# Shaping a nanobody against a scytalone dehydratase-like protein

How does a binder grip a surface where oily side chains sit among acids and amides? That is the problem posed by this site on a scytalone dehydratase-like domain-containing protein. Burying nonpolar groups is generally favorable, but polar groups stripped of water need new partners. Every structure and outcome here is computed by prediction, and no binding was measured.

The target sequence is: MAKQPSFQDIIGCQAALYEWAESYDTKDWERLSKIVAPVLRIDYRSFLNMLWEEMPAEQFIAMASDQNVLGNKRLKTQHLVGVTKWVQTSENEITGYHQMRVAHQRYKDDELKEVEIKGHAHGKGTVWYRRVDEVWKFAGIEPDIRWGEYDHEKIFERHE

The starting nanobody is: EVQLVESGGGLVQPGGSLRLSCAASGFEFKYSIMYWVRQAPGKGLEWVSEIANLSGKTKYPDSVKGRFTISRDNAKNTLYLQMNSLRPEDTAVYYCAKWRVFNLSPESLYRGQGTLVTVSS

The two are predicted to dock like this:
């Protein structure tokens, strides 16, 4: 029978989640590297038809920081995480089912003054957490993008 | 835009050495996993080396292990390949490469124009 995690463990997972969202939104990849597990489950099948069951942390950092993903300095984001259902699946594993909205705004040039495109994702994020050396770490994510607002589908269109 | 500019190629005798350089721009070099690949005349691309972003761990195929050394200078956004004990079969155009995220095709790698290495008497 799955158990609800203790308050202490929930606070630990929330800390990792906040660091994930903040690192993404400020493009602080060193900060991100401190709170990810050594190996992650990255399940992007809902929108990219791709699954990595055991992605090394360094590959995850390289992916997130890519110039066509969040490393695009002309792209601003906010990963807003809402109410969460928490399930402990083993002594060292917790799953969070998170209400999520991600705002995206891309600018025409490096001056970041004139908006080129905006688009927002609405849905749920399933996040896996793993206890590593007594610290809860971000260990994977499965987004469920239920609908996009504005030009969400064009936000990550390829740039030269 | 992603730009990768290779240099340092040339003609060298068997047993000789060359050092290749790659100037990178248009992406977060420090956080990218970087590669050298090569293409011999009439052949496909062959992986030659890989260097991790954070750990700096390196990987090589058996064909070059012990002879080639990949390194990086993140402050200068520059990738290097030190090639020692060169053999005629190392003759190829050498490319600095970066994975194009969410594309799995080998021909979709970001790579530069390449630099020709010719190992011949």
């Amino acid at each position: 029978m799955a158990k609800q995690p203790s308050f202490q463990d929930i606070i630990g997972c929330q800390a990792a989640l906040y660091e994930w969202a903040e690192s993404y939104d400020t493009k602080d990849w060193e900060r991100l590297s401190k709170i990810v597990a050594p190996v992650l489950r990255i399940d992007y099948r809902s929108f990219l038809n791709m699954l990595w069951e055991e992605m090394p942390a360094e590959q995850f950092i390289a992916m997130a920081s890519d110039q066509n993903v969040l490393g695009n300095k002309r792209l601003k984001t906010q990963h807003l995480v809402g109410v969460t259902k928490w399930v402990q699946t083993s002594e060292n594993e917790i799953t969070g089912y998170h209400q999520m909205r991600v705002a995206h705004q891309r600018y025409k040039d490096d001056e970041l003054k004139e908006v080129e495109i905006k688009g927002h994702a609405h849905g749920k994020g399933t996040v896996w957490y793993r206890r590593v050396d007594e610290v809860w770490k971000f260990a994977g994510i499965e987004p469920d993008i239920r609908w996009g607002e504005y030009d969400h589908e064009k936000i990550f269109e390829r740039h030269e | 835009e992603v730009q990768l500019v290779e240099s340092g190629g040339g003609l060298v005798q068997p047993g000789g050495s060359l050092r290749l350089s790659c100037a990178a721009s248009g992406f977060e070099f420090k956080y990218s996993i970087m590669y050298w690949v090569r293409q011999a005349p009439g052949k496909g691309l062959e992986w030659v080396s890989e260097i991790a972003n954070l750990s700096g761990k390196t990987k090589y195929p058996d064909s070059v292990k012990g002879r080639f050394t990949i390194s990086r200078d993140n402050a200068k956004n520059t990738l290097y390949l030190q090639m020692n004990s060169l053999r005629p079969e190392d003759t190829a155009v050498y490319y600095c490469a970066k994975w194009r995220v969410f594309n799995l095709s080998p021909e979709s790698l970001y790579r530069g124009q390449g630099t020709l290495v010719t190992v011949s008497s």

Numbering runs sequentially along each chain, not by an antibody scheme. The nanobody's binding loops, CDR1, CDR2 and CDR3, meet the target helix around Glu58 to Ser65 and its surroundings. Each round edits the baseline, the best design so far.

1. What happens when Ala52Trp in CDR2 is paired with Val101Pro in CDR3? The predicted effect is positive, and both edits enter the baseline. Alanine only grazes the target's Glu58, whereas tryptophan spreads across Pro56, Glu58 and Gln59. Proline keeps valine's contacts with target Met63 and Asp66 and may stiffen the loop. The binder's Asn53 and Trp99 also gain contacts, but this round cannot divide the credit between the edits.

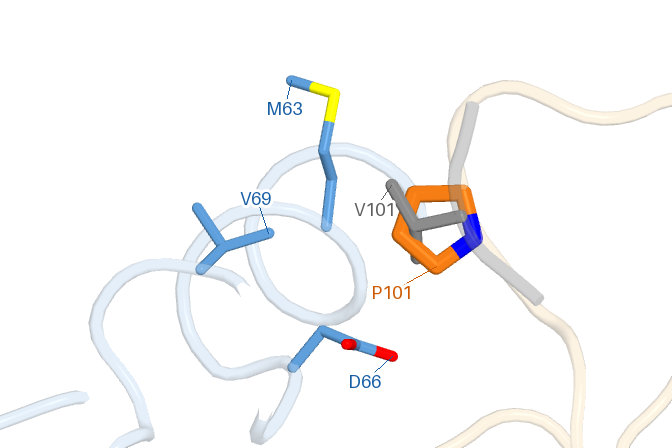
Val101Pro is shown with the old side chain in gray, the new one in orange, and target Met63, Asp66 and Val69 in blue. Throughout, dashed lines are the polar contacts of just the one model drawn; the discussion ignores those that don't recur across predictions.

2. How does the design respond to Phe27Glu in CDR1 with Asn53Leu in CDR2? It is expected to be a much weaker binder, so the baseline stays. In the baseline, Phe27 rests against target Gln67 and Asn53 hydrogen-bonds with target Glu58. The variant cannot be placed reliably, so the loss of those interactions is only a plausible explanation.

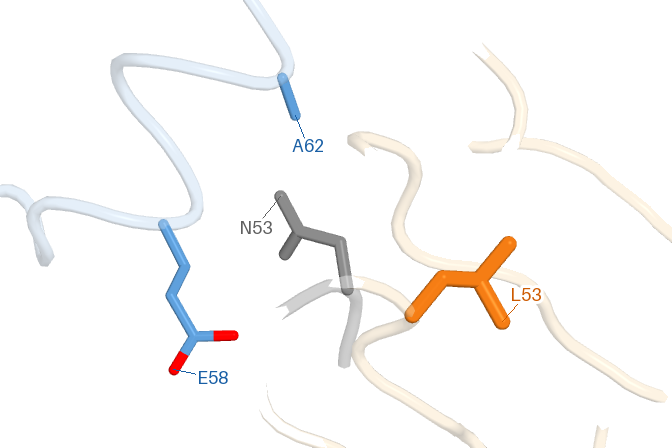
Asn53Leu appears near target Glu58 and Ala62, with the variant laid onto the baseline's pose.

3. What does Trp52Thr do on its own? Its predicted effect is negative, and tryptophan stays. Threonine touches and hydrogen-bonds to target Glu58 but gives up Pro56 and Gln59, while the binder's Asn53 loses its backbone bond to Glu58. Broad coverage seems to be worth more here than a new polar contact.

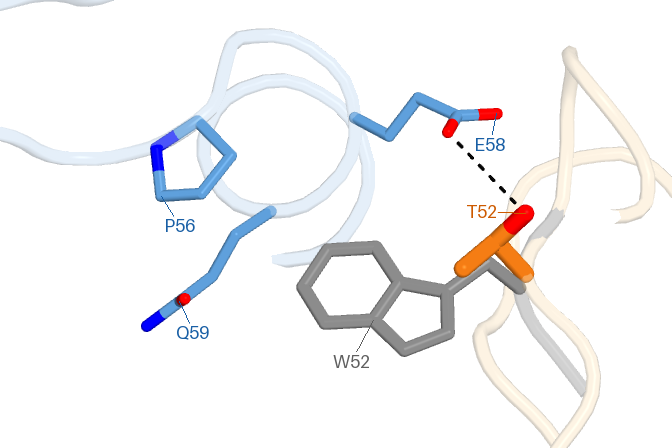
Trp52Thr is shown with target Pro56, Glu58 and Gln59.

4. Next door, what follows from Asn53Pro? The variant is expected to be a stronger binder and becomes the baseline. Proline still lies against target Glu58, though without asparagine's hydrogen bonds, and the binder's Glu28 gains contact with target Ser65. Proline's ring restricts the backbone, which may hold CDR2 in a shape that suits the helix.

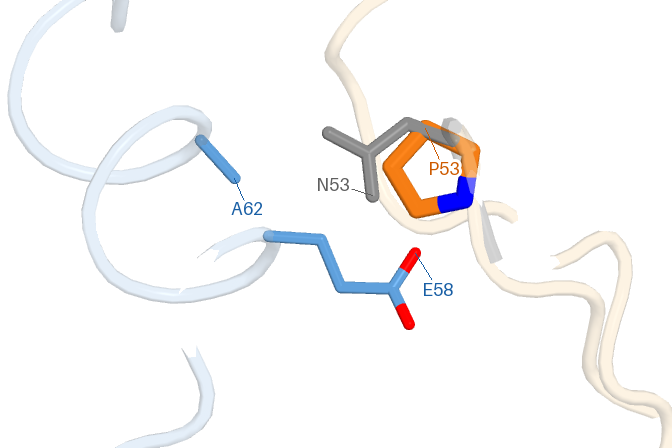
Asn53Pro is shown beside target Glu58 and Ala62.

5. What if Pro53Gln is combined with Arg100Asn in CDR3? The predicted effect is strongly negative, and neither edit is kept. Glutamine restores hydrogen bonding to target Glu58, and asparagine removes a positive charge near target Arg158. Both sound helpful, yet the binder's Phe102 loses target Tyr44 and Met50, and its Glu28 loses target Ser65. The lost packing may outweigh the local gains.

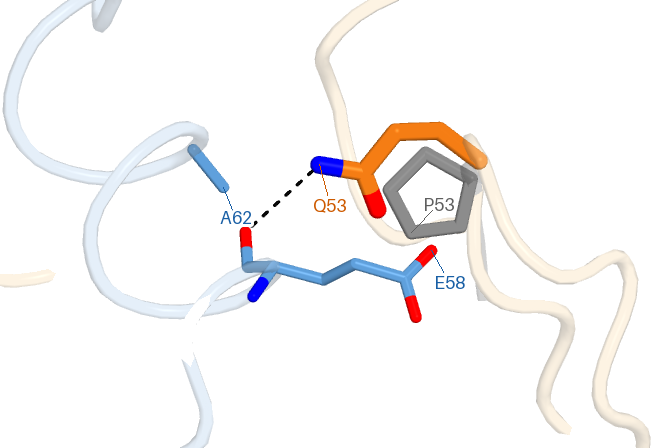
Pro53Gln is shown beside target Glu58 and Ala62.

6. How do Leu104Asn and Pro106Ile, both in CDR3, fare together? Their predicted effect is positive, and both are carried forward. Neither position holds a steady contact with the target in the baseline or the variant, so the contacts do not explain the gain. A change in the loop's preferred shape is one possibility.

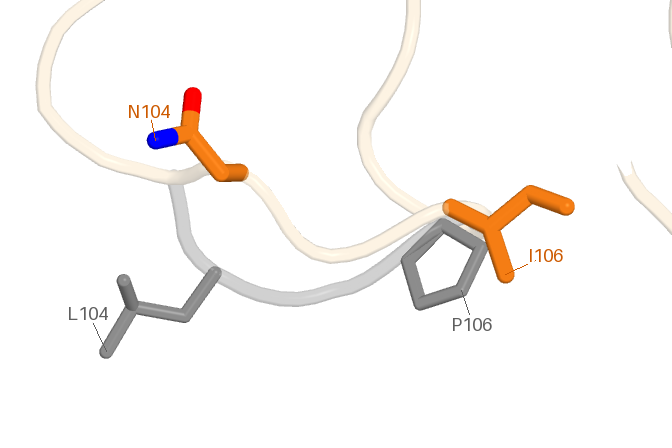
Leu104Asn and Pro106Ile are shown with no target residue near enough to draw.

7. What comes of Leu54Asn in CDR2? A weaker binder is expected, so leucine remains. Both residues lie against target Glu58 and bond to it through their backbone, leaving no obvious lost contact to blame. Asparagine's amide may simply cost more to withdraw from water than leucine's hydrocarbon.

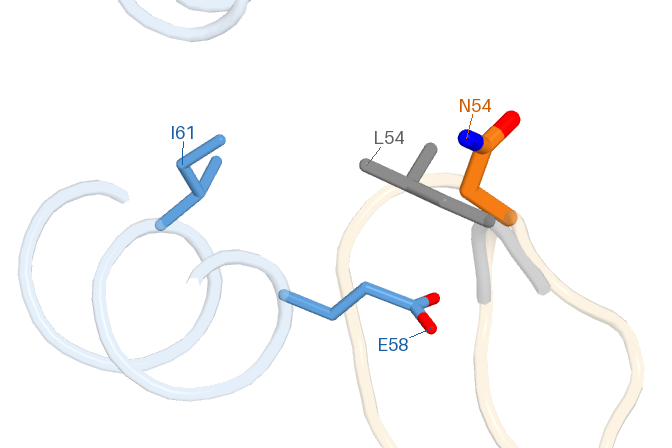
Leu54Asn is shown with target Glu58 and Ile61.

8. In CDR1, what does Tyr31Arg change? The predicted effect is large and negative, and the baseline holds. Tyrosine nestles against target Trp29 and Ile61 and hydrogen-bonds to the backbone of Glu30. Arginine instead touches target Ala62 and bonds through its backbone to Gln59, with the nanobody in a different pose. A flexible, charged chain appears to be a poor substitute for the ring on this nonpolar patch.

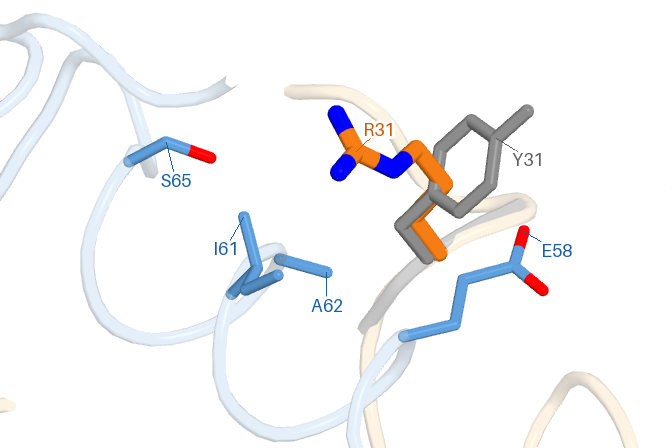
Tyr31Arg appears with target Glu58, Ile61, Ala62 and Ser65, with the old binder laid onto the new pose.

9. And what about Tyr31Ser with its neighbor Ser32Ile? This variant is expected to be a far weaker binder and is set aside. No dependable pose emerges. Serine is probably too short to replace tyrosine against target Trp29 and Ile61. Although the binder's Ser32 has no steady target contact, a bulkier residue there could also disturb the loop.

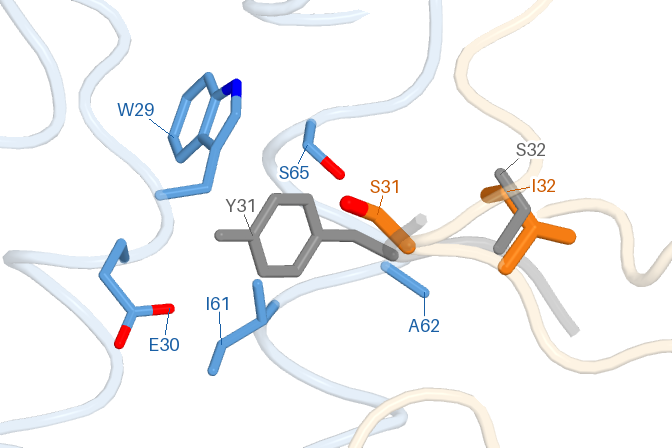
Tyr31Ser and Ser32Ile are shown with target Trp29, Glu30, Ile61, Ala62 and Ser65.

10. What does Trp52Pro do, placing one proline beside another in CDR2? The predicted effect is sharply negative, and tryptophan is retained. Its contact with target Pro56, Glu58 and Gln59 shrinks to a brush with Glu58, and the binder's Leu54 and Ser55 lose their hydrogen bonds to that residue. Threonine preserves those bonds in round 3, which suggests that proline distorts the loop as well as covering less surface.

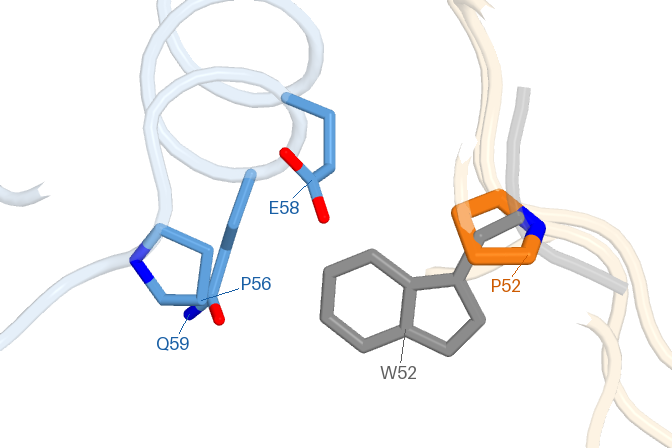
Trp52Pro is shown with target Pro56, Glu58 and Gln59.

11. How do Ser32Asp in CDR1 and Ser55Thr in CDR2 play out? The pair is expected to give a much weaker binder and is dropped. The baseline's Ser55 bonds to target Glu58 through both backbone and side chain, while its Ser32 has no regular target partner. Either the added methyl group or the added charge could be at fault, and the variant's placement is too uncertain to tell.

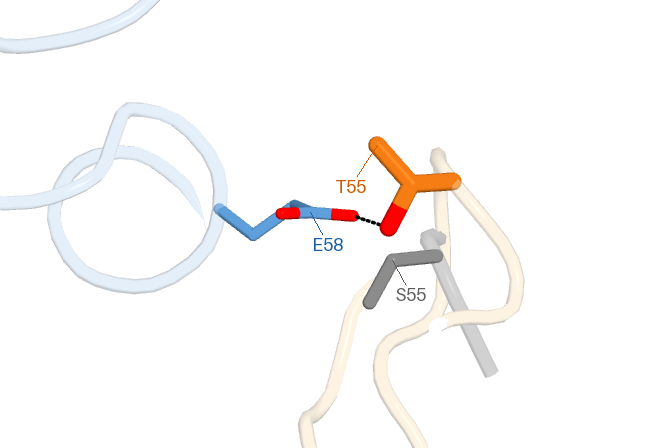
Ser55Thr is shown beside target Glu58.

12. What happens when Arg100Ala trims a CDR3 side chain? The predicted effect is about neutral, and the baseline is unchanged. Arginine here only skims target Glu160, and alanine makes no lasting contact. The binder's Glu28 gains a salt bridge to target Lys73 and its Tyr110 a hydrogen bond to target Arg158, without a clear net benefit.

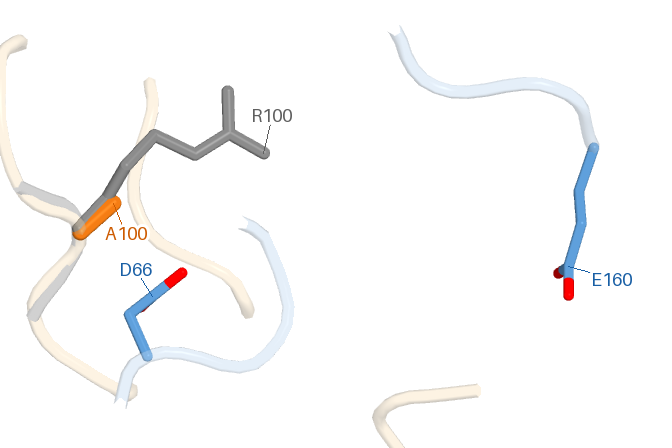
Arg100Ala is shown with target Asp66 and Glu160.

13. How does Glu28Asp, which shortens a CDR1 acid, compare? Binding is expected to be much the same, and glutamate stays. Glutamate leans on target Trp29 and Ser65, whereas aspartate scarcely reaches Trp29. The binder's Arg100 also comes near the like charge of target Arg158. The packing at position 28 seems to contribute little.

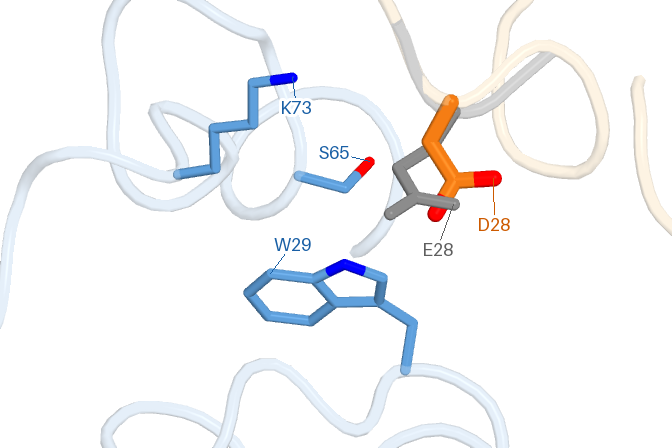
Glu28Asp is shown with target Trp29, Ser65 and Lys73.

14. What results from Tyr31Phe together with Pro101Val? The predicted effect is negative, and neither is adopted. Phenylalanine still meets target Trp29 and Ile61 and rests against Glu30, but lacks the hydroxyl to bond to its backbone. Valine keeps contact with target Met63 and Asp66. The missing bond, a looser CDR3, or both may outweigh a new salt bridge from binder Lys30 to target Glu30.

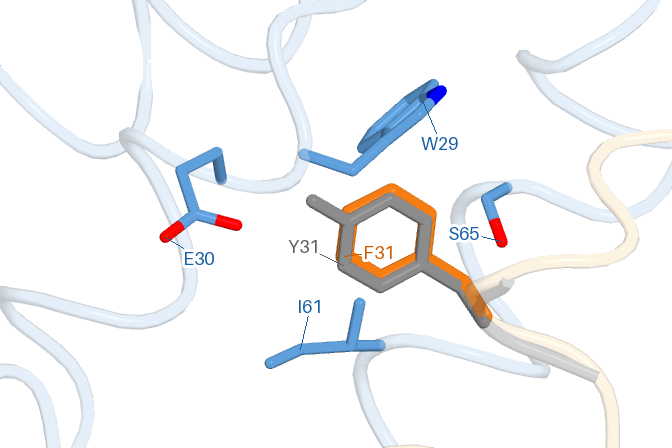
Tyr31Phe is shown with target Trp29, Glu30, Ile61 and Ser65.

15. What if Phe27Gln and Pro101Asn put amides in CDR1 and CDR3? A far weaker binder is expected, and the baseline stands. The edits replace the rings that sit against target Gln67 and against Met63 and Asp66, respectively. Lost packing or rigidity could be responsible, but the variant has no trustworthy pose and neither edit is tested alone.

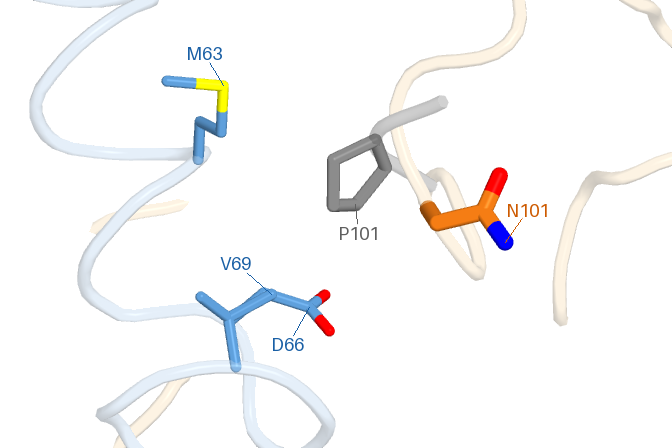
Pro101Asn appears near target Met63, Asp66 and Val69, with the variant laid onto the baseline's pose.

The best design overall is the baseline set in round 6, carrying Ala52Trp, Asn53Pro, Val101Pro, Leu104Asn and Pro106Ile. It is expected to be a much stronger binder than the start, and its interface is predicted with confidence.

Its sequence is: EVQLVESGGGLVQPGGSLRLSCAASGFEFKYSIMYWVRQAPGKGLEWVSEIWPLSGKTKYPDSVKGRFTISRDNAKNTLYLQMNSLRPEDTAVYYCAKWRPFNNSIESLYRGQGTLVTVSS

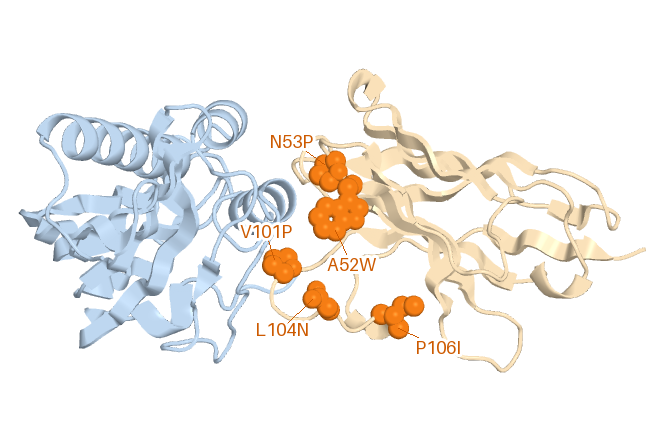
The final complex shows the target in pale blue and the binder in pale orange, with side chains that differ from the start as orange spheres.

What, then, does this target want from a binder? In CDR2, the predictions favor a broad aromatic at 52 to cover target Pro56, Glu58 and Gln59, followed by proline at 53 and leucine at 54, with Ser55 bonding to target Glu58. In CDR1, they favor tyrosine at 31, its ring against target Trp29 and Ile61 and its hydroxyl reaching the Glu30 backbone. Support for the binder's Phe27, Ser32, Ser55, Pro101, Asn104 and Ile106 comes only from paired edits.

The modelled interface also uses binder residues that these rounds never vary. Phe102 sits among target Tyr44, Leu48, Met50, Trp52, Met63 and Val69, and Trp99 lies along the target helix. Lys98 pairs with target Asp66, while Tyr110 bonds to target Gln67 and Asn68.

Binder positions 28 and 100 appear to allow some freedom. Elsewhere, the predictions argue against shrinking the side chain at 52, putting arginine at 31, or trading the packing residues for polar ones merely to add hydrogen bonds.